Client: The target is a bacterial ArsR family transcriptional regulator: MNDICSTNCKTAQLIAANRKKISRYKNFSKAVVFYKLLGNQTRQKILLILIKSELCVCDIAESINLSVPATSQQLKMLKQAGILVQRNTGKMVYYSFANLEVEGVITSLLSNIIEKI

The starting nanobody, numbered sequentially along its chain, is: QVQLQESGGGLVMTGGSLRLSCAVSGRTDSLQLVAWFRQAPGKEREFVSGMNLQRGRTYSADSVKDRFTISRDKTKNTVYLQMNSLKPEDTAVYYCAAVRVNQSYDLEDPNDYNYWGQGTQVTVSS

A model of the two together, with the target as the first chain:
């Protein structure tokens, strides 16, 4: 019976504090949606090439070897999630990161954290 | 809160030059783009030139791209429009405008701009 989690592993005060941390965080569902979007190789390729860059849909499609309609669909998903913004000018649509904070997080994930795991 | 204030307008002869300034104050880190629009009497506001504040990329309307240059002094939080080879057709009130981060926008659509200056008059005479 060495497989039992006993009260000696944890204190009631620690458990109450942790439960309070969980109850105070209101963004679990939004965070899950965000992480699921990152769990796709095509969207990772898109985010990688947009680091410190702004590209039109056609150039993105060519870079990731995907059709323009399929690429546009992926970009729309990333825009709706607040990761990317688009800039329209004439017939052209350009995409970039919505802000420096989101870009910094994605850059650190793709370039630093994954390499260390 | 962001405030934009234009200066540097005036009267100039055809072929002359002017430099407009747009002083940007407040939460300047909340902006992704600063642009210049102009409005001639009886006409709609039209896009002139803009600058992405993160990467410095610039955009200009075809009618001005060979004559007008947008630039920025980061230390003064000021965006400039250098206007060369001015023509009577350039006569207008010039407005500085800005777009917030996190917002998709149409570059040429004034309605997509969140902040506006009060405008500065530019008059180009023969």
């Amino acid at each position: 019976m060495n497989d039992i989690c006993s009260t000696n592993c944890k204190t009631a005060q620690l458990i109450a504090a942790n439960r309070k941390k969980i109850s105070r965080y209101k963004n679990f569902s939004k965070a899950v949606v965000f992480y699921k979007l990152l769990g796709n190789q095509t969207r990772q390729k898109i985010l990688l090439i947009l680091i410190k860059s702004e590209l039109c849909v056609c150039d993105i499609a060519e870079s990731i070897n995907l059709s323009v309609p399929a690429t546009s669909q992926q970009l729309k998903m990333l825009k709706q999630a607040g990761i990317l913004v688009q800039r329209n000018t004439g017939k052209m649509v350009y995409y970039s990161f919505a802000n420096l904070e989101v870009e910094g997080v994605i850059t650190s994930l793709l370039s630093n954290i994954i390499e260390k795991i | 809160q962001v405030q934009l204030q234009e200066s540097g307008g005036g009267l100039v002869m055809t072929g002359g030059s002017l430099r407009l300034s747009c002083a940007v104050s407040g939460r300047t880190d909340s902006l992704q783009l600063v642009a210049w629009f102009r409005q001639a009497p009886g006409k709609e506001r039209e896009f002139v030139s803009g600058m992405n504040l993160q990467r410095g990329r610039t955009y200009s309307a075809d009618s001005v791209k060979d004559r007008f240059t947008i630039s920025r002094d980061k230390t003064k939080n000021t965006v400039y429009l250098q206007m060369n080879s001015l023509k009577p057709e350039d006569t207008a009130v010039y407005y500085c405008a800005a777009v917030r981060v996190n917002q998709s926008y149409d570059l040429e659509d004034p309605n997509d701009y969140n902040y506006w200056g009060q405008g500065t008059q530019v008059t180009v005479s023969s």

Consultant: All the structures and binding effects discussed here come from a prediction model, not from laboratory measurement.

Client: What do S104->V, D106->T and E108->H do together in the nanobody's CDR3?

Consultant: That mutant is far less likely to bind, by the model, which finds no reliable placement for it. In the starting design, S104 hydrogen-bonds to the backbone of target Q86, D106 rests against target N88, and E108 hydrogen-bonds to target T89. All three touch one stretch of the target, and I can't separate their effects.

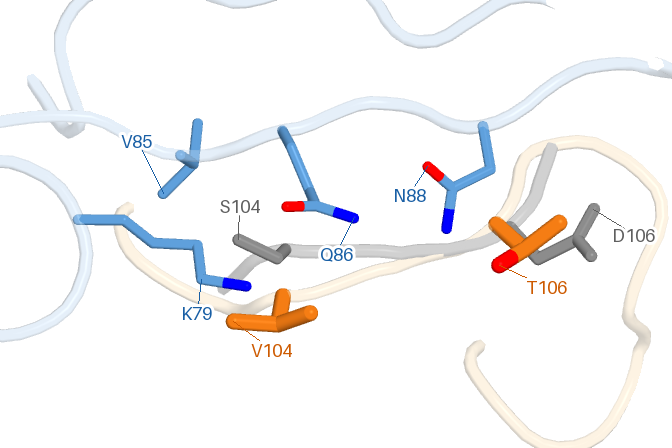
S104->V and D106->T are overlaid on the earlier pose near target K79, V85, Q86 and N88, with old side chains gray, new ones orange and target residues blue. Dashes in these pictures mark polar contacts in a single prediction; the text counts only contacts that most of the models share.

Client: And S104->F alone?

Consultant: It is predicted to bind much more weakly than the starting design, with no convincing complex. Serine fits against target Q86 and offers its backbone a hydroxyl. Phenylalanine probably suffers from losing that hydrogen bond, from its bulk, or both.

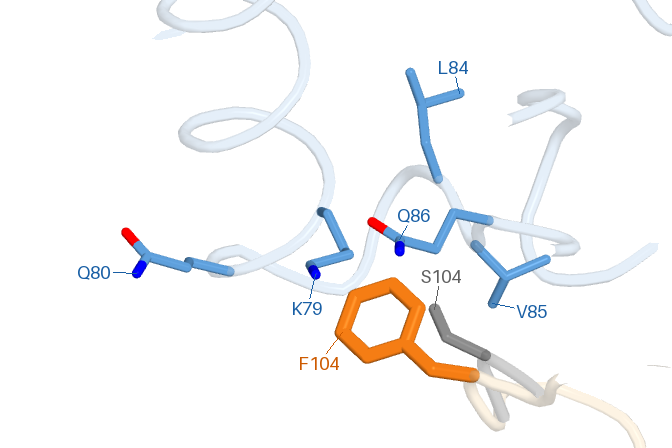
S104->F is overlaid on the earlier pose near target K79, V85 and Q86.

Client: What about the next residue, with Y105->K?

Consultant: By the model, binding becomes far less likely, and no dependable pose emerges. Y105 pairs backbone to backbone with target Q86 and N88, on a strand, while packing against target R87. Lysine could in principle keep the backbone bonds, so I suspect the side chain: a flat ring beside an arginine gives way to a repelling positive charge.

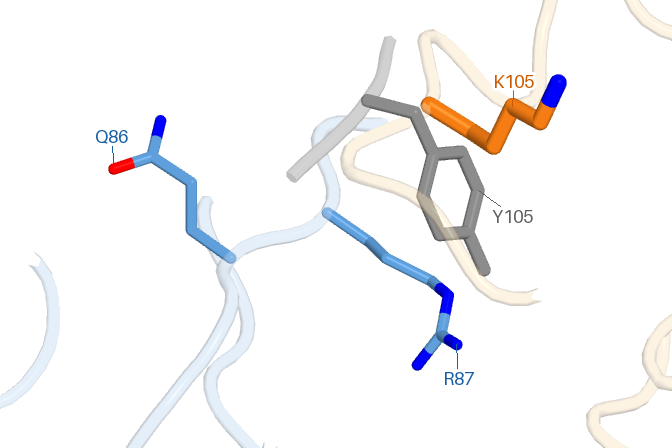
Y105->K is shown with target Q86 and R87.

Client: Suppose R55->L and Y59->E in CDR2 are combined with S104->N.

Consultant: Predicted binding is much weaker, and the model cannot settle on a complex. R55 had a salt bridge to target E103, which leucine cannot make. Y59 hydrogen-bonded to target E54 and lay against target R87, so glutamate there might be repelled by E54. With serine's contact to target Q86 also altered, the cause is unclear.

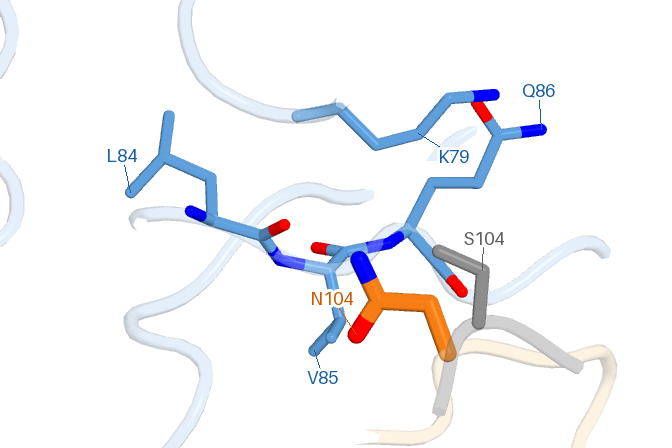
S104->N is overlaid on the earlier pose near target K79, V85 and Q86.

Client: How does R55->L fare by itself?

Consultant: It too is far less likely to bind, by the model, and has no trustworthy pose. In the starting design's setting, the salt bridge to target E103 appears to be an anchor that an uncharged side chain cannot replace.

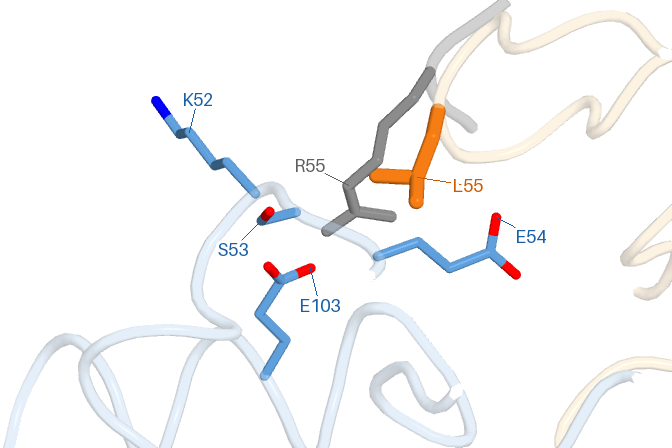
R55->L is overlaid on the earlier pose near target K52, S53, E54 and E103.

Client: And Y59->S with S104->N?

Consultant: This pair is predicted to bind much more weakly, again without a credible complex. Serine at 59 is probably too short to span target E54 and R87 as tyrosine does, and asparagine at 104 may not reproduce the bond to target Q86. Either could be responsible.

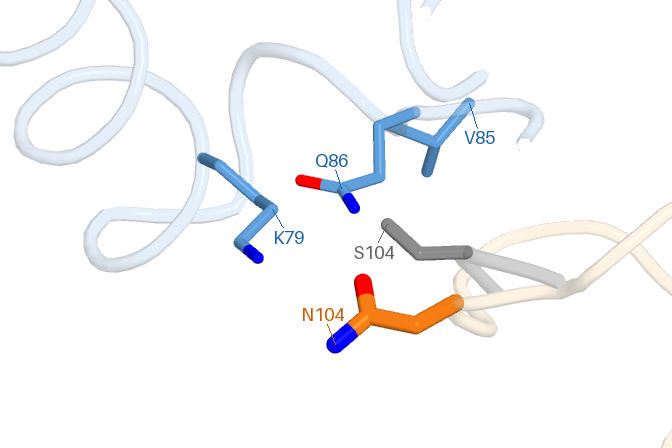
S104->N, from the two-mutation design, is overlaid on the earlier pose beside target K79, V85 and Q86.

Client: What happens with R57->Y in CDR2?

Consultant: It is predicted to bind more tightly and becomes the best design so far. R57 made a salt bridge with target E54, but also sat close to the positive target R87. Tyrosine packs against E54 without carrying a charge. Relief from that repulsion seems to be worth more than the salt bridge.

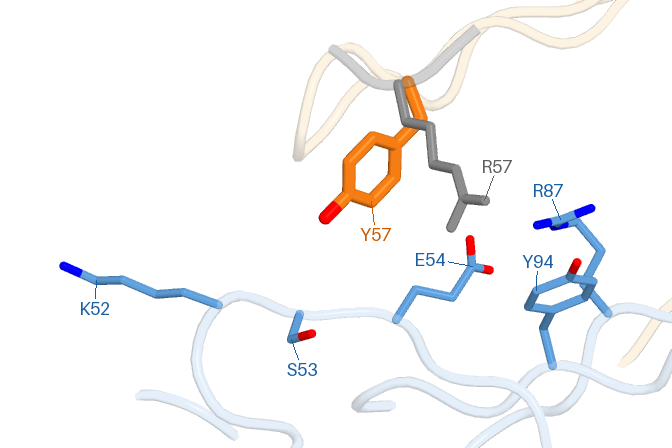
R57->Y is shown among target K52, S53, E54 and R87.

Client: What does L107->E in CDR3 do on top of that?

Consultant: The model makes this mutant more likely to bind, so it is carried forward. Leucine lay against target R87 and T89. Glutamate keeps the T89 packing and the backbone bond to target N88, and forms a salt bridge with R87, the likely source of the gain. Elsewhere, binder Y57 gains contact with target S53 and a hydrogen bond to the backbone of target K52, while binder E108 lets go of T89.

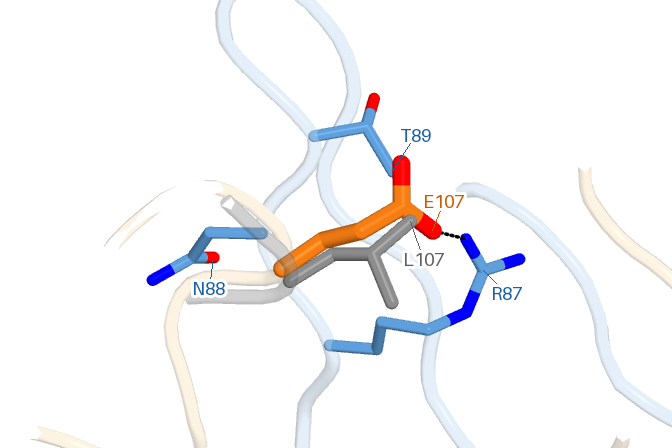
L107->E is shown with target R87, N88 and T89.

Client: How about Q54->N in the nanobody's CDR2?

Consultant: Predicted binding is essentially unchanged, and the best design so far keeps its glutamine. Both amides rest against L100 in a target helix, so the shorter one evidently still reaches.

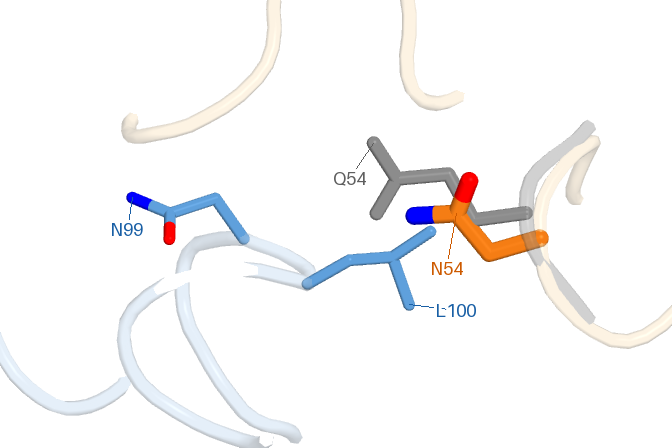
Q54->N is shown beside target N99 and L100.

Client: And Q103->Y with S104->E, both in CDR3?

Consultant: That mutant is predicted to bind more weakly than the best design so far. Binder Q103 only grazed target V85, whereas tyrosine packs against target K79 and makes a backbone bond with target Q86. E104 forms a salt bridge with K79 and still touches Q86, but lacks serine's hydrogen bond. Among other shifts, binder Q54 leaves target L100 and binder N102 loses its backbone bond to target A98. The new contacts may come at the price of pulling the nanobody off that patch.

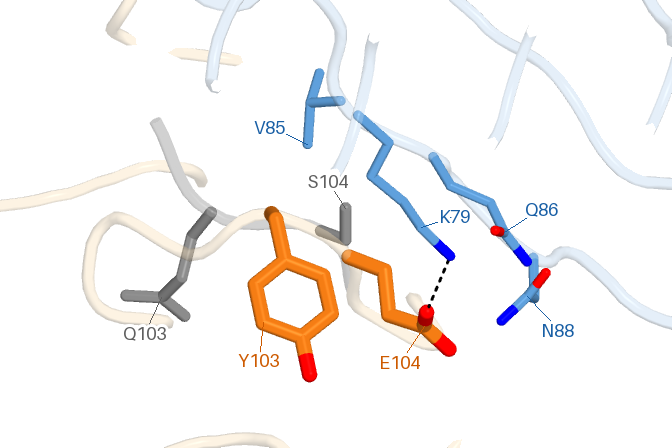
S104->E and Q103->Y are shown with target K79, V85, Q86 and N88.

Client: What if Q54->N, Y57->N and D106->N are made together?

Consultant: Binding is more likely, by the model, and this becomes the best design so far. Binder N54 still touches target L100. N57 gives up tyrosine's hold on target K52, S53 and E54, and N106 stays against target N88 without the hydrogen bond aspartate had by then formed. Binder R55 now packs against S53. These mostly lost contacts don't explain the gain, and although Q54->N was neutral alone, I can't credit any one mutation.

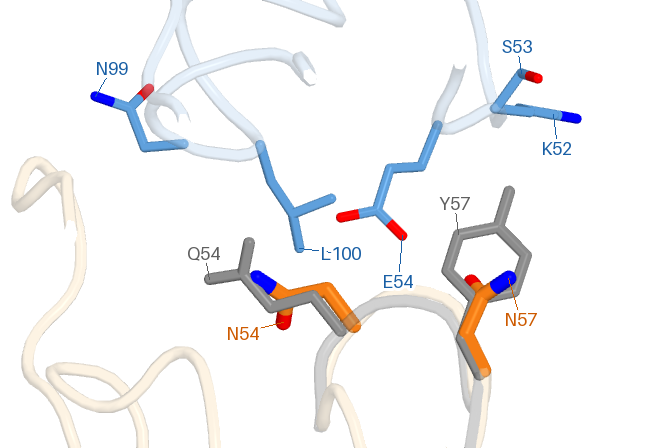
Y57->N and Q54->N are shown with target K52, S53, E54, N99 and L100.

Client: What do N102->Q and Y105->D do in CDR3?

Consultant: Predicted binding is far weaker, with no reliable complex. N102 bonded to the backbone of target A98 and hydrogen-bonded to target N99, an arrangement that the longer glutamine may upset. Aspartate at 105 might attract target R87 but has no ring to lay against it. Together with the lysine result, this hints that the ring matters, though N102->Q clouds the comparison.

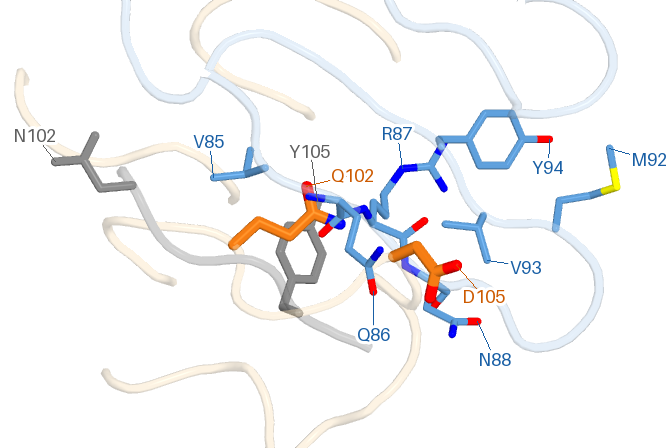
Y105->D and N102->Q are overlaid on the earlier pose near target Q86, R87 and N88.

Client: And R55->S with S104->L?

Consultant: The mutant is much less likely to bind, by the model, which cannot place it with confidence. In the best design so far, R55 lies against target S53 and hydrogen-bonds to target S96, and serine may be too short for either. Leucine at 104 has no hydroxyl for the backbone of target Q86. Both losses could contribute.

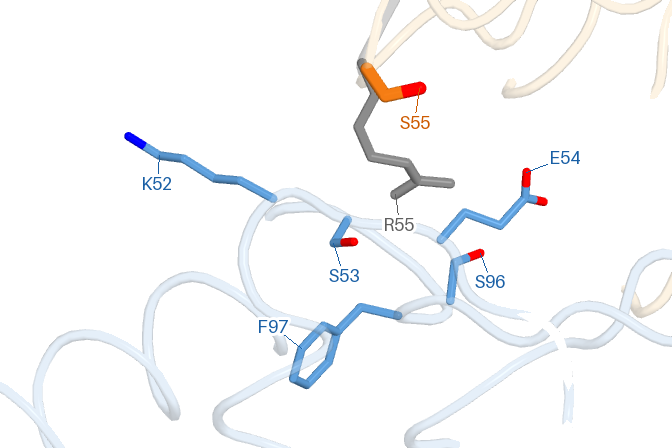
R55->S is overlaid on the earlier pose near target K52, S53, E54 and S96.

Client: What about R55->N, S104->N and E107->L at once?

Consultant: Much weaker binding is predicted, and no stable placement appears. The mutations disturb the contacts with target S53 and S96, the hydrogen bond to target Q86, and the salt bridge to target R87. Every mutant carrying S104->N has fared badly, but it always came with other changes.

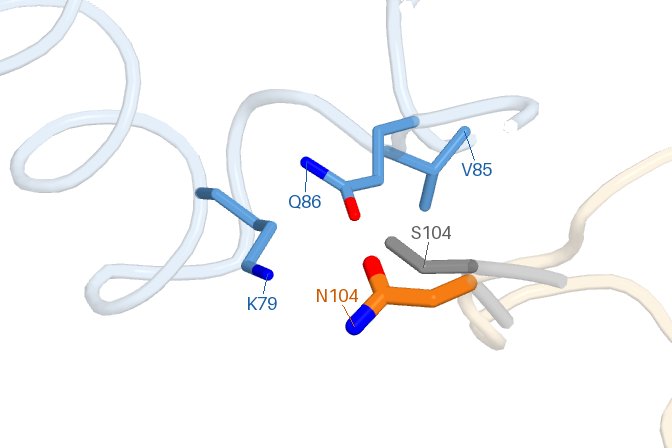
S104->N, from the three-mutation design, is overlaid on the earlier pose near target K79, V85 and Q86.

Client: And E107->L alone, restoring the original residue?

Consultant: It is predicted to bind more weakly, so glutamate stays. Leucine still packs against target R87 and T89 and keeps the backbone bond to target N88, and binder E108 regains its hold on T89. That apparently doesn't make up for the missing salt bridge. The swap has now favored glutamate in both directions.

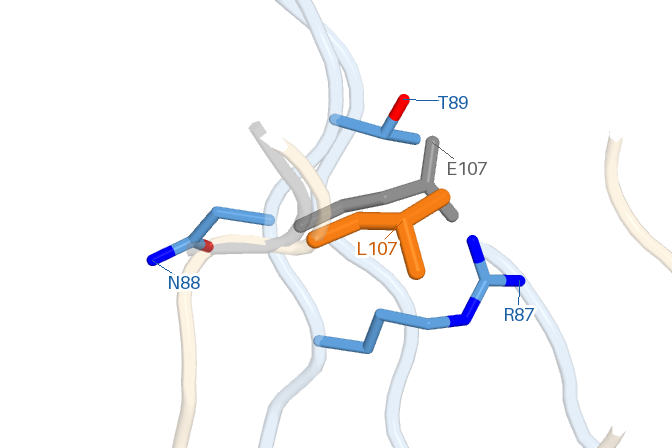
E107->L is shown beside target R87, N88 and T89.

Client: What comes of R55->L with Q103->K?

Consultant: This mutant is predicted to bind more tightly and becomes the best design so far. L55 gives up arginine's hydrogen bond to target S96 and settles against the target loop of K52, S53 and E54. Binder K103, like the glutamine before it, only brushes target V85.

R55->L was very damaging in the starting design, but there arginine had a salt bridge to target E103, which it no longer made by this stage. The changed surroundings may let leucine pack instead, although Q103->K could also contribute.

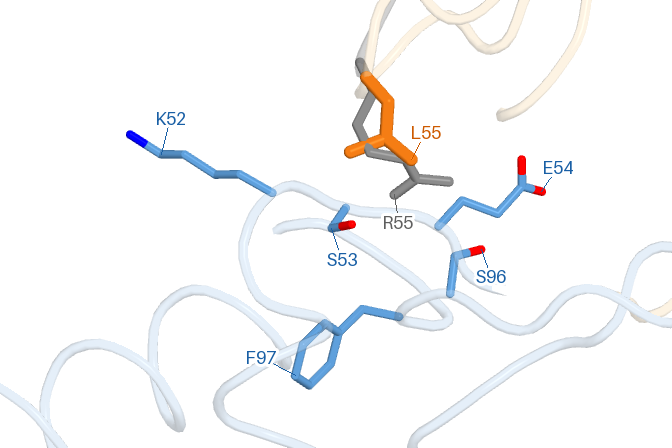
R55->L is shown with target K52, S53, E54 and S96.

Client: And T28->I in CDR1?

Consultant: The model sees no real difference in binding, so threonine stays. Neither residue makes lasting contact with the target, which probably explains the indifference.

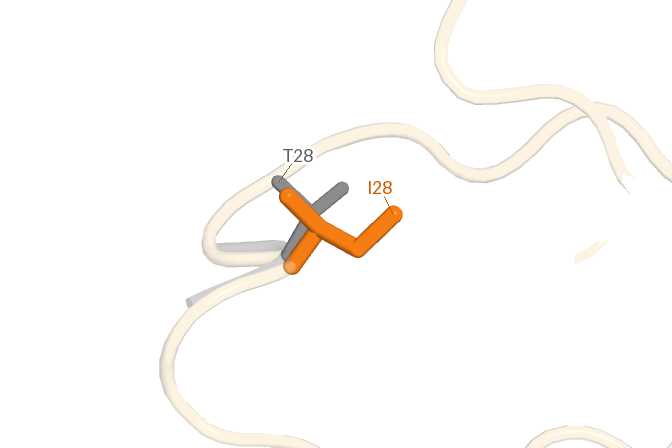
T28->I is shown with no target residue near enough to draw.

Client: Which design is best overall?

Consultant: The one carrying Q54->N, R55->L, R57->N, Q103->K, D106->N and L107->E. It is predicted to bind much more tightly than the starting nanobody, with a confidently modelled interface.

Its sequence is: QVQLQESGGGLVMTGGSLRLSCAVSGRTDSLQLVAWFRQAPGKEREFVSGMNLNLGNTYSADSVKDRFTISRDKTKNTVYLQMNSLKPEDTAVYYCAAVRVNKSYNEEDPNDYNYWGQGTQVTVSS

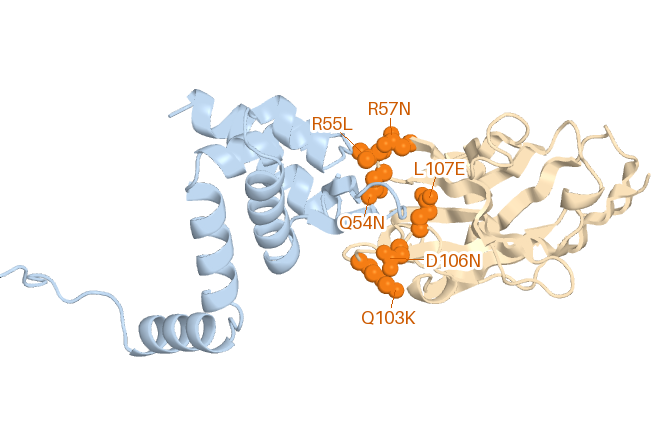
The whole final complex shows the target in pale blue, the binder in pale orange and side chains that differ from the start as orange spheres.

Client: So what does this target want from a binder?

Consultant: The predictions favor a CDR3 that pairs backbone to backbone with the target strand from Q86 to N88. On the binder, that goes with a small hydroxyl-bearing serine at 104, a tyrosine ring at 105 against target R87, and a glutamate at 107 to pair with R87's charge. Binder N102 holds target A98 and N99, and Y59 spans target E54 and R87, though neither was changed alone.

In CDR2, they favor an uncharged residue at 57 and accept either amide at 54 against target L100. Position 55 depends on its setting: arginine while it pairs with target E103, leucine against target K52 to E54 in the final combination.

They argue against positive charge near target R87, as at binder 57 or 105, against removing the ring at 105, and against replacing S104, since every mutant that did so was predicted to bind more weakly.